Q: A tryptophan sits between a tyrosine and a phenylalanine near the end of this target, a cytoplasmic protein from Clostridium, or possibly one domain of it.

The target reads: MRTIQEASKHSIYNKKKVEKSSICGCYHCLNIFKPEEINSWMDEGRTAKCPKCDMDSVLGDISGYEINSQTLQVLNEYWFEIE

The starting 65-residue minibinder reads: MNKKYKYVNKELVEEIIEEYRELKKLYGVGSEEVEELIKELEEKPTFSTFIKIQELIEELMEKIQ

Predicted complex (target, then binder):
């Protein structure tokens, strides 16, 4: 079982898992999208960037996190704050 | 209207930076790599940079012990 605190470790260096996933989500902007929609990468091509907000907060469905609005919102509230 | 969010919770970022500063103060050891990464984190807030800083701080602590 994945914890909220582990999410950032699973959203970096995730190219292989993202490419094997059926659906992805970003816990920064809360958008859900297919892996084919990813158009940029970082960490020498090993980390996915969100196609909407460009943040390295993308999780694929095989990461151990459910990819739905509720899960992404919980992760968002822990990892980000409104300025 | 979209509000700007910090990519990492402010308390978590401040905690890791303070941990480094205490390590530097108590043991007189610093790392230019950590200092450069902290500057990157402030300019380009990514989880890759955040995790790298954590890893380097842990390595420094292990080296001292």
């Amino acid at each position: 079982m994945r914890t909220i605190q582990e999410a950032s470790k699973h959203s970096i260096y995730n190219k292989k898992k993202v490419e094997k996933s059926s659906i992805c989500g970003c816990y920064h902007c809360l958008n859900i999208f297919k892996p084919e929609e990813i158009n940029s990468w970082m960490d020498e091509g090993r980390t996915a960037k969100c196609p909407k907000c460009d943040m390295d907060s993308v999780l694929g469905d095989i990461s151990g996190y459910e990819i739905n609005s509720q899960t992404l919102q919980v992760l968002n509230e822990y990892w980000f704050e409104i300025e | 209207m979209n509000k700007k969010y910090k990519y990492v919770n402010k308390e978590l970022v401040e905690e890791i930076i303070e941990e480094y500063r205490e390590l530097k103060k108590l043991y007189g050891v610093g790392s230019e790599e950590v200092e450069e990464l902290i500057k990157e984190l402030e300019e380009k807030p990514t989880f890759s940079t955040f995790i790298k800083i954590q890893e380097l701080i842990e390595e420094l602590m292990e080296k001292i012990q």

How does the binder meet that tryptophan?

A: Binder Leu12 and Phe47 rest against it, target Trp79, and binder Asn9 pairs with its backbone. Nearby, binder Ile51 touches target Lys9 and Ile12. Nothing here is measured: the structures are predicted, and each effect is judged from the computed interface.

Q: What do Y7S, F47R and F50L do?

A: The design ranks lower than the start and has no reliable placement. Binder Phe47, in helix 3, lies among target Tyr27, Met55, Trp79 and Phe80, a largely nonpolar patch that probably suits charged arginine poorly.

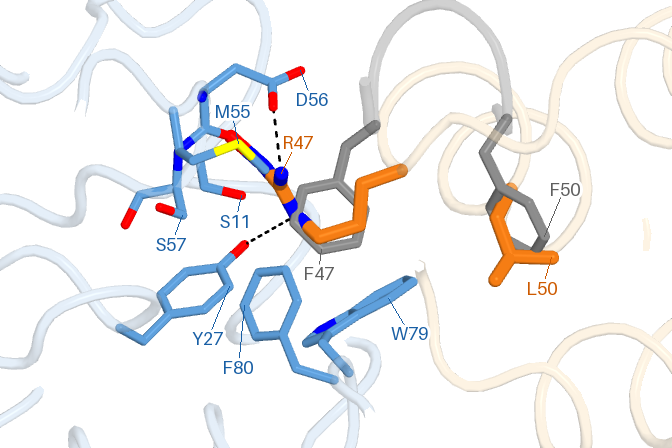
F47R and F50L near target Tyr27 and Trp79, with old side chains gray, new ones orange and target residues blue. The close-ups each come from a single predicted structure, whose polar contacts are dashed; the discussion ignores those that don't recur across predictions.

Q: And F47R with Y5N and V8L?

A: This also underperforms in silico, again with an uncertain placement. Arginine is the common suspect, but the binder also gives up Tyr5, which leans on target Glu81 and Ile82.

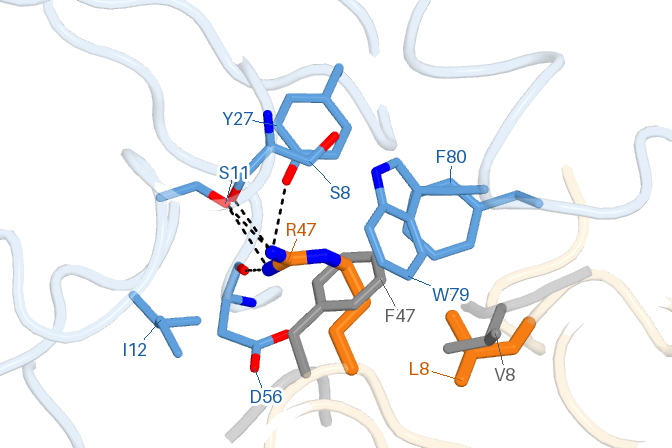
F47R and V8L beside target Tyr27, Trp79 and Phe80.

Q: What about K6E alone, in the binder's strand?

A: It is computed to be unfavorable. Binder Lys6 only grazes target Phe80, Glu81 and Glu83. The two acids might repel a glutamate, though there is no dependable structure to check.

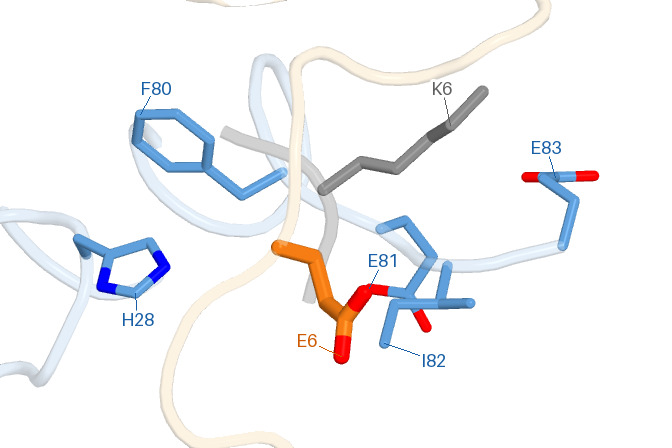
K6E near target Phe80, Glu81 and Glu83.

Q: How do N9D, T46R and S48K fare?

A: They rank about level with the start. The binder sits differently, its Arg46 and Lys48 both forming salt bridges with target Asp56, while its residue 9 loses the backbone bond to target Trp79. Gains and losses may cancel.

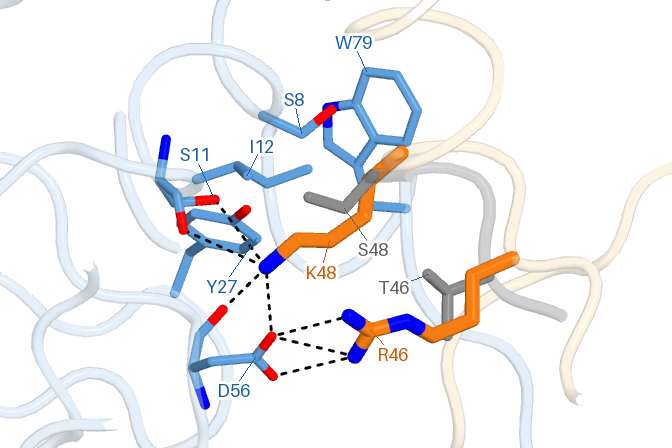
S48K and T46R near target Ser11 and Asp56, with the old binder laid onto the new pose.

Q: What happens with Y7R, F47P and I51A?

A: This design ranks far higher and becomes the current lead. Binder Arg7 pairs backbones with target Glu81, where tyrosine only brushed the surface. Pro47 keeps part of phenylalanine's footprint, target Tyr27, Met55 and Phe80, and Ala51 fits against target Ser8 and Ile12. Binder Ser48 switches a hydrogen bond from target Asp43 to Asp56. Smaller side chains may seat helix 3 better, but no single mutation can take the credit.

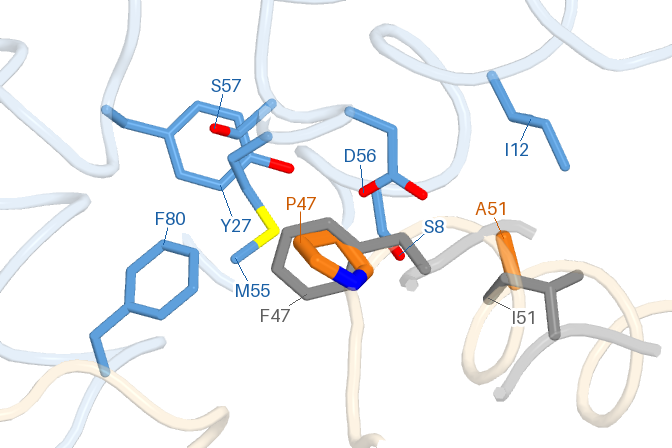
F47P and I51A among target Ser8, Ile12, Tyr27 and Phe80.

Q: And K6G on that lead?

A: It comes out ahead in the prediction and is carried forward. Binder Gly6 retains the backbone hydrogen bond to target His28 while shedding lysine's packing against His28 and Phe80. Having no side chain may let the strand settle more comfortably.

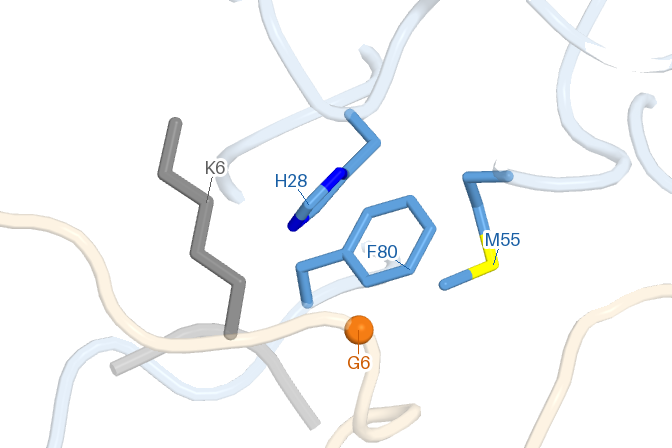
K6G by target His28 and Phe80, with the old binder laid onto the new pose.

Q: What of K4R, F50S and A51N?

A: The modelled interface deteriorates sharply. Binder Asn51 adds hydrogen bonds to target Ser8, but the Gly6 bond to target His28 disappears, as does Ser48's contact with target Ile12. Asparagine may crowd the helix, and Ser50 offers target Trp79 less surface than phenylalanine does.

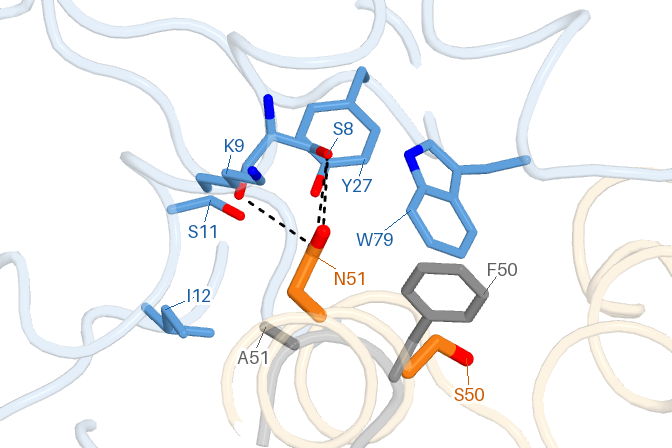
A51N and F50S beside target Ser8, Ile12 and Trp79.

Q: How about Y5S, N9K and P47M?

A: Together they rank lower than the current lead. Binder Ser5 bonds to target Glu81, and binder Lys9 and Met47 both gain packing on target Trp79. However, binder Gly6, Thr46 and Ser48 lose contacts with target His28, Met55 and Ile12, respectively, which may outweigh those additions.

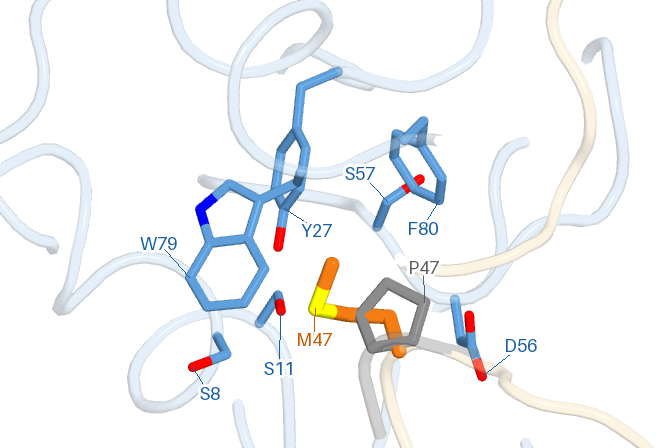
P47M among target Ser8, Tyr27, Trp79 and Phe80.

Q: Suppose P47M comes with K10P and Q54L?

A: That falls far behind in the prediction. Binder Met47 reaches more of the target than proline does, yet its neighbors again lose target Met55 and Ile12. Binder Pro10, which has no amide hydrogen, also forfeits lysine's backbone bond to target Glu81.

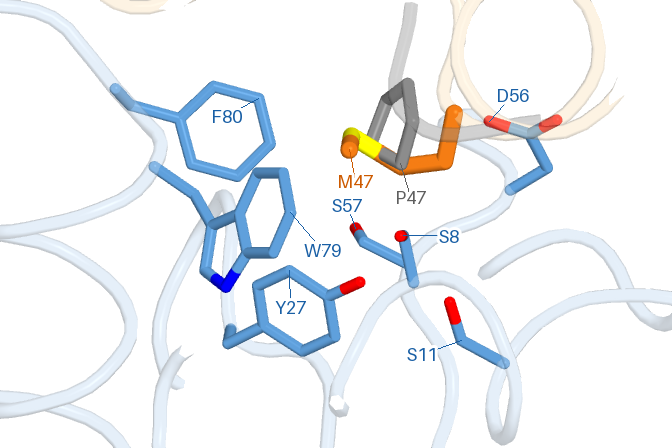
P47M near target Tyr27, Asp56 and Ser57.

Q: What follows from G6N, K10L and F50W?

A: The design underperforms badly in silico. Binder Asn6 and Leu10 still touch target His28 and Glu81, respectively, but without the earlier backbone hydrogen bonds, a plausible cost. Binder Trp50 finds no partner beyond target Trp79.

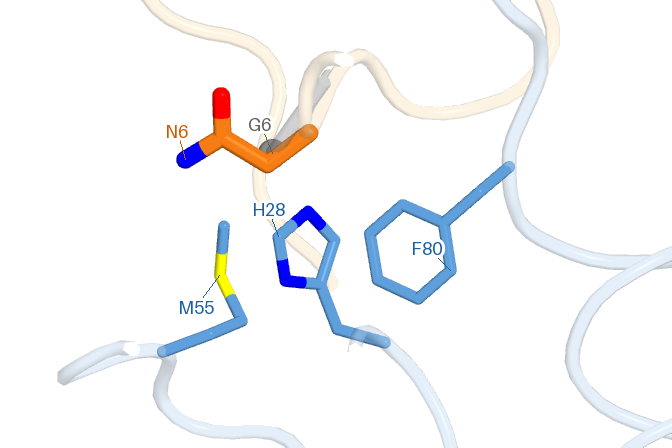
G6N beside target His28, Met55 and Phe80.

Q: And from Y5R, G6I and P47V?

A: These are computed to be strongly unfavorable. Binder residues 5 and 6 now merely skim the target, losing their packing and hydrogen bond at its His28. Binder Val47 gains a backbone bond to target Asp56, but Thr46 leaves target Met55. Branched side chains may fit both places poorly.

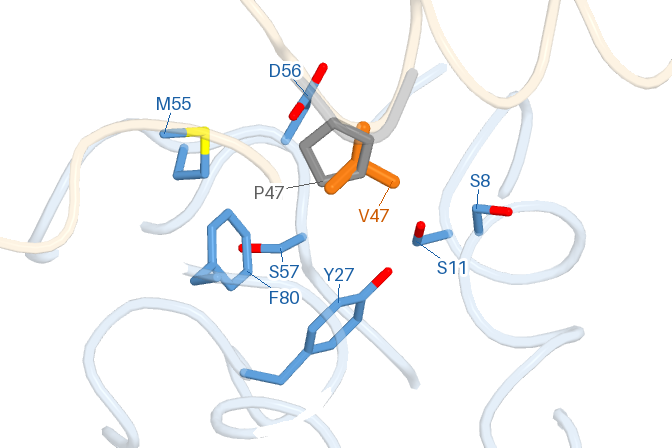
P47V among target Tyr27, Met55, Asp56 and Phe80.

Q: What do Y5K, N9K and E58D change?

A: The modelled interface improves, making this the current lead. Binder Lys5 trades tyrosine's packing for backbone pairing with target Glu83. Binder Lys9 keeps the backbone bond to target Trp79 and lies along target Tyr78 to Glu81, as its long aliphatic stem permits. Binder Asp58 gives up a salt bridge with the target's Lys9. N9K also appears in a lower-ranked design, so its own share is unclear.

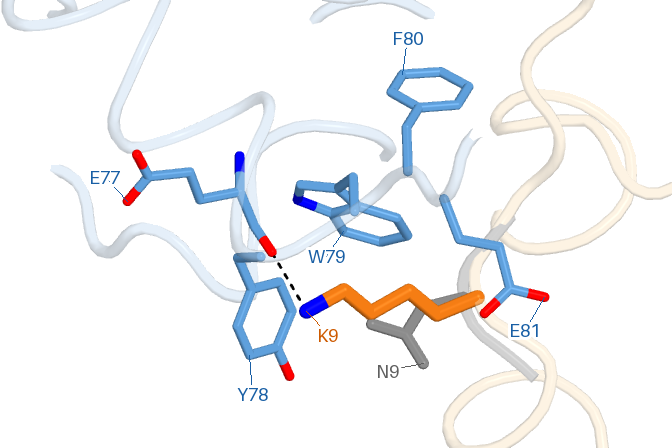
N9K along target Glu77 through Glu81.

Q: Does A51V alone matter?

A: Yes, it ranks far lower. Binder Val51 adds contacts with target Lys9 and Trp79, while binder Ser48 and Lys52 both lose target Ile12. Two extra methyl groups apparently wedge the helix out of position, consistent with the isoleucine and asparagine designs.

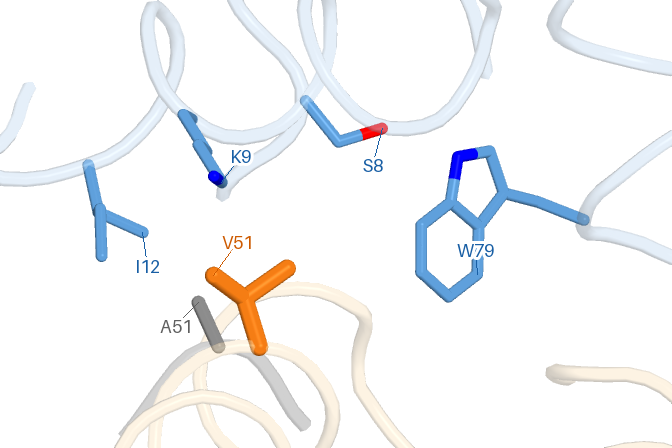
A51V among target Ser8, Lys9, Ile12 and Trp79.

Q: What about K4F, R7K and F50Y?

A: They come out behind in the prediction. Binder Lys7 preserves backbone pairing with target Glu81 but lacks arginine's packing and salt bridge with target Glu83, perhaps for want of the broad guanidinium group. Binder Phe4 hardly engages, and Tyr50 stays on target Trp79.

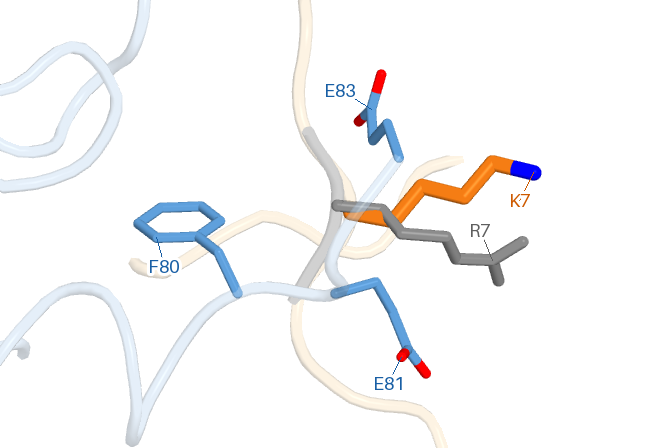
R7K beside target Phe80, Glu81 and Glu83.

Q: How do K4T, P47Y and S48V compare?

A: They rank far below the current lead, with no trustworthy placement. Tyrosine may be too bulky where binder Pro47 sits, and valine lacks the hydroxyl that Ser48 offers target Asp56.

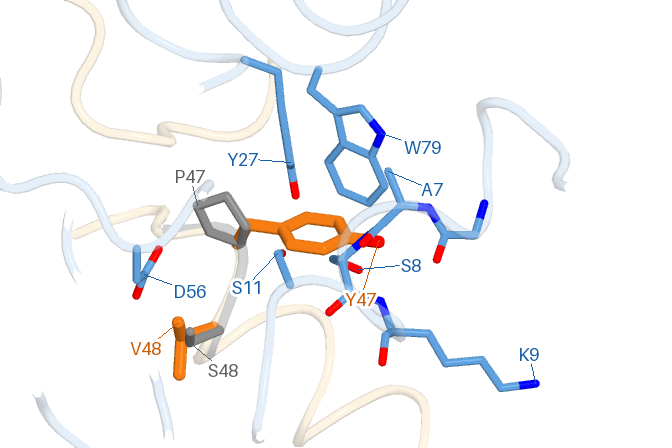
P47Y and S48V near target Tyr27 and Asp56, with the variant laid onto the earlier design's pose.

Q: And K3D, R7Y and T46H?

A: The combination is computed to be unfavorable. Binder Tyr7 keeps the backbone bond to target Glu81 but loses target Glu83, and Pro47 slips off target Tyr27; either loss could matter. Binder His46 maintains threonine's contacts, and residue 3 has no lasting contact in either form.

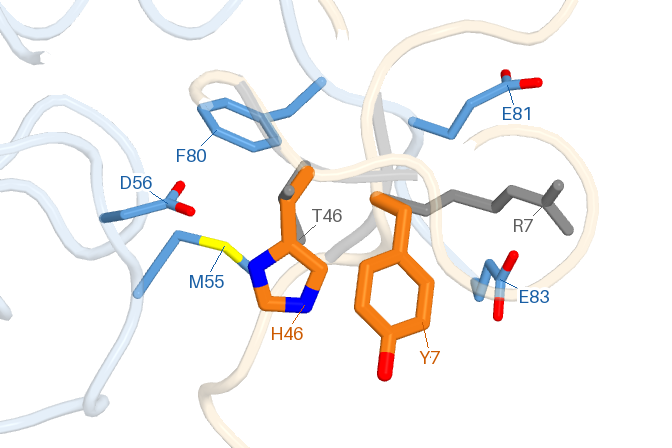
R7Y and T46H near target Met55, Asp56, Glu81 and Glu83.

Q: Which design is best overall?

A: The one carrying Y5K, K6G, Y7R, N9K, F47P, I51A and E58D. It far outperforms the start in silico, with a confidently predicted interface.

Its sequence is: MNKKKGRVKKELVEEIIEEYRELKKLYGVGSEEVEELIKELEEKPTPSTFAKIQELIDELMEKIQ

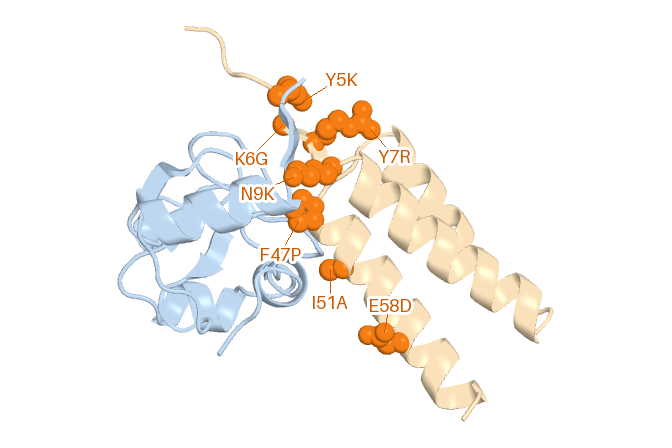
The final complex, target pale blue and binder pale orange, with side chains that differ from the start as orange spheres.

Q: So what does this target want from a binder?

A: The predictions favor two contact regions. One is an extended stretch in which binder residues 5, 7 and 9 pair backbones with target Glu83, Glu81 and Trp79. Glycine is preferred at binder position 6, beside target His28. Arginine at 7 supplies a salt bridge, while binder Lys9 and Leu12 cover target Tyr78 and Trp79.

The other is a compact face on binder helix 3: proline at 47 against target Tyr27, Met55 and Phe80, alanine at 51 against target Ser8 and Ile12, and phenylalanine at 50 on target Trp79. Small hydroxyl side chains at binder 46 and 48 bond to target Asp56.

The predictions disfavor enlarging binder positions 6, 47 or 51, or sacrificing the backbone bonds at 6 and 10. Only the preferences at 6 and 51 rest on single mutations; the others are inferred from combinations and contacts. Extra contacts at one residue often accompany a lower rank when its neighbors lose theirs.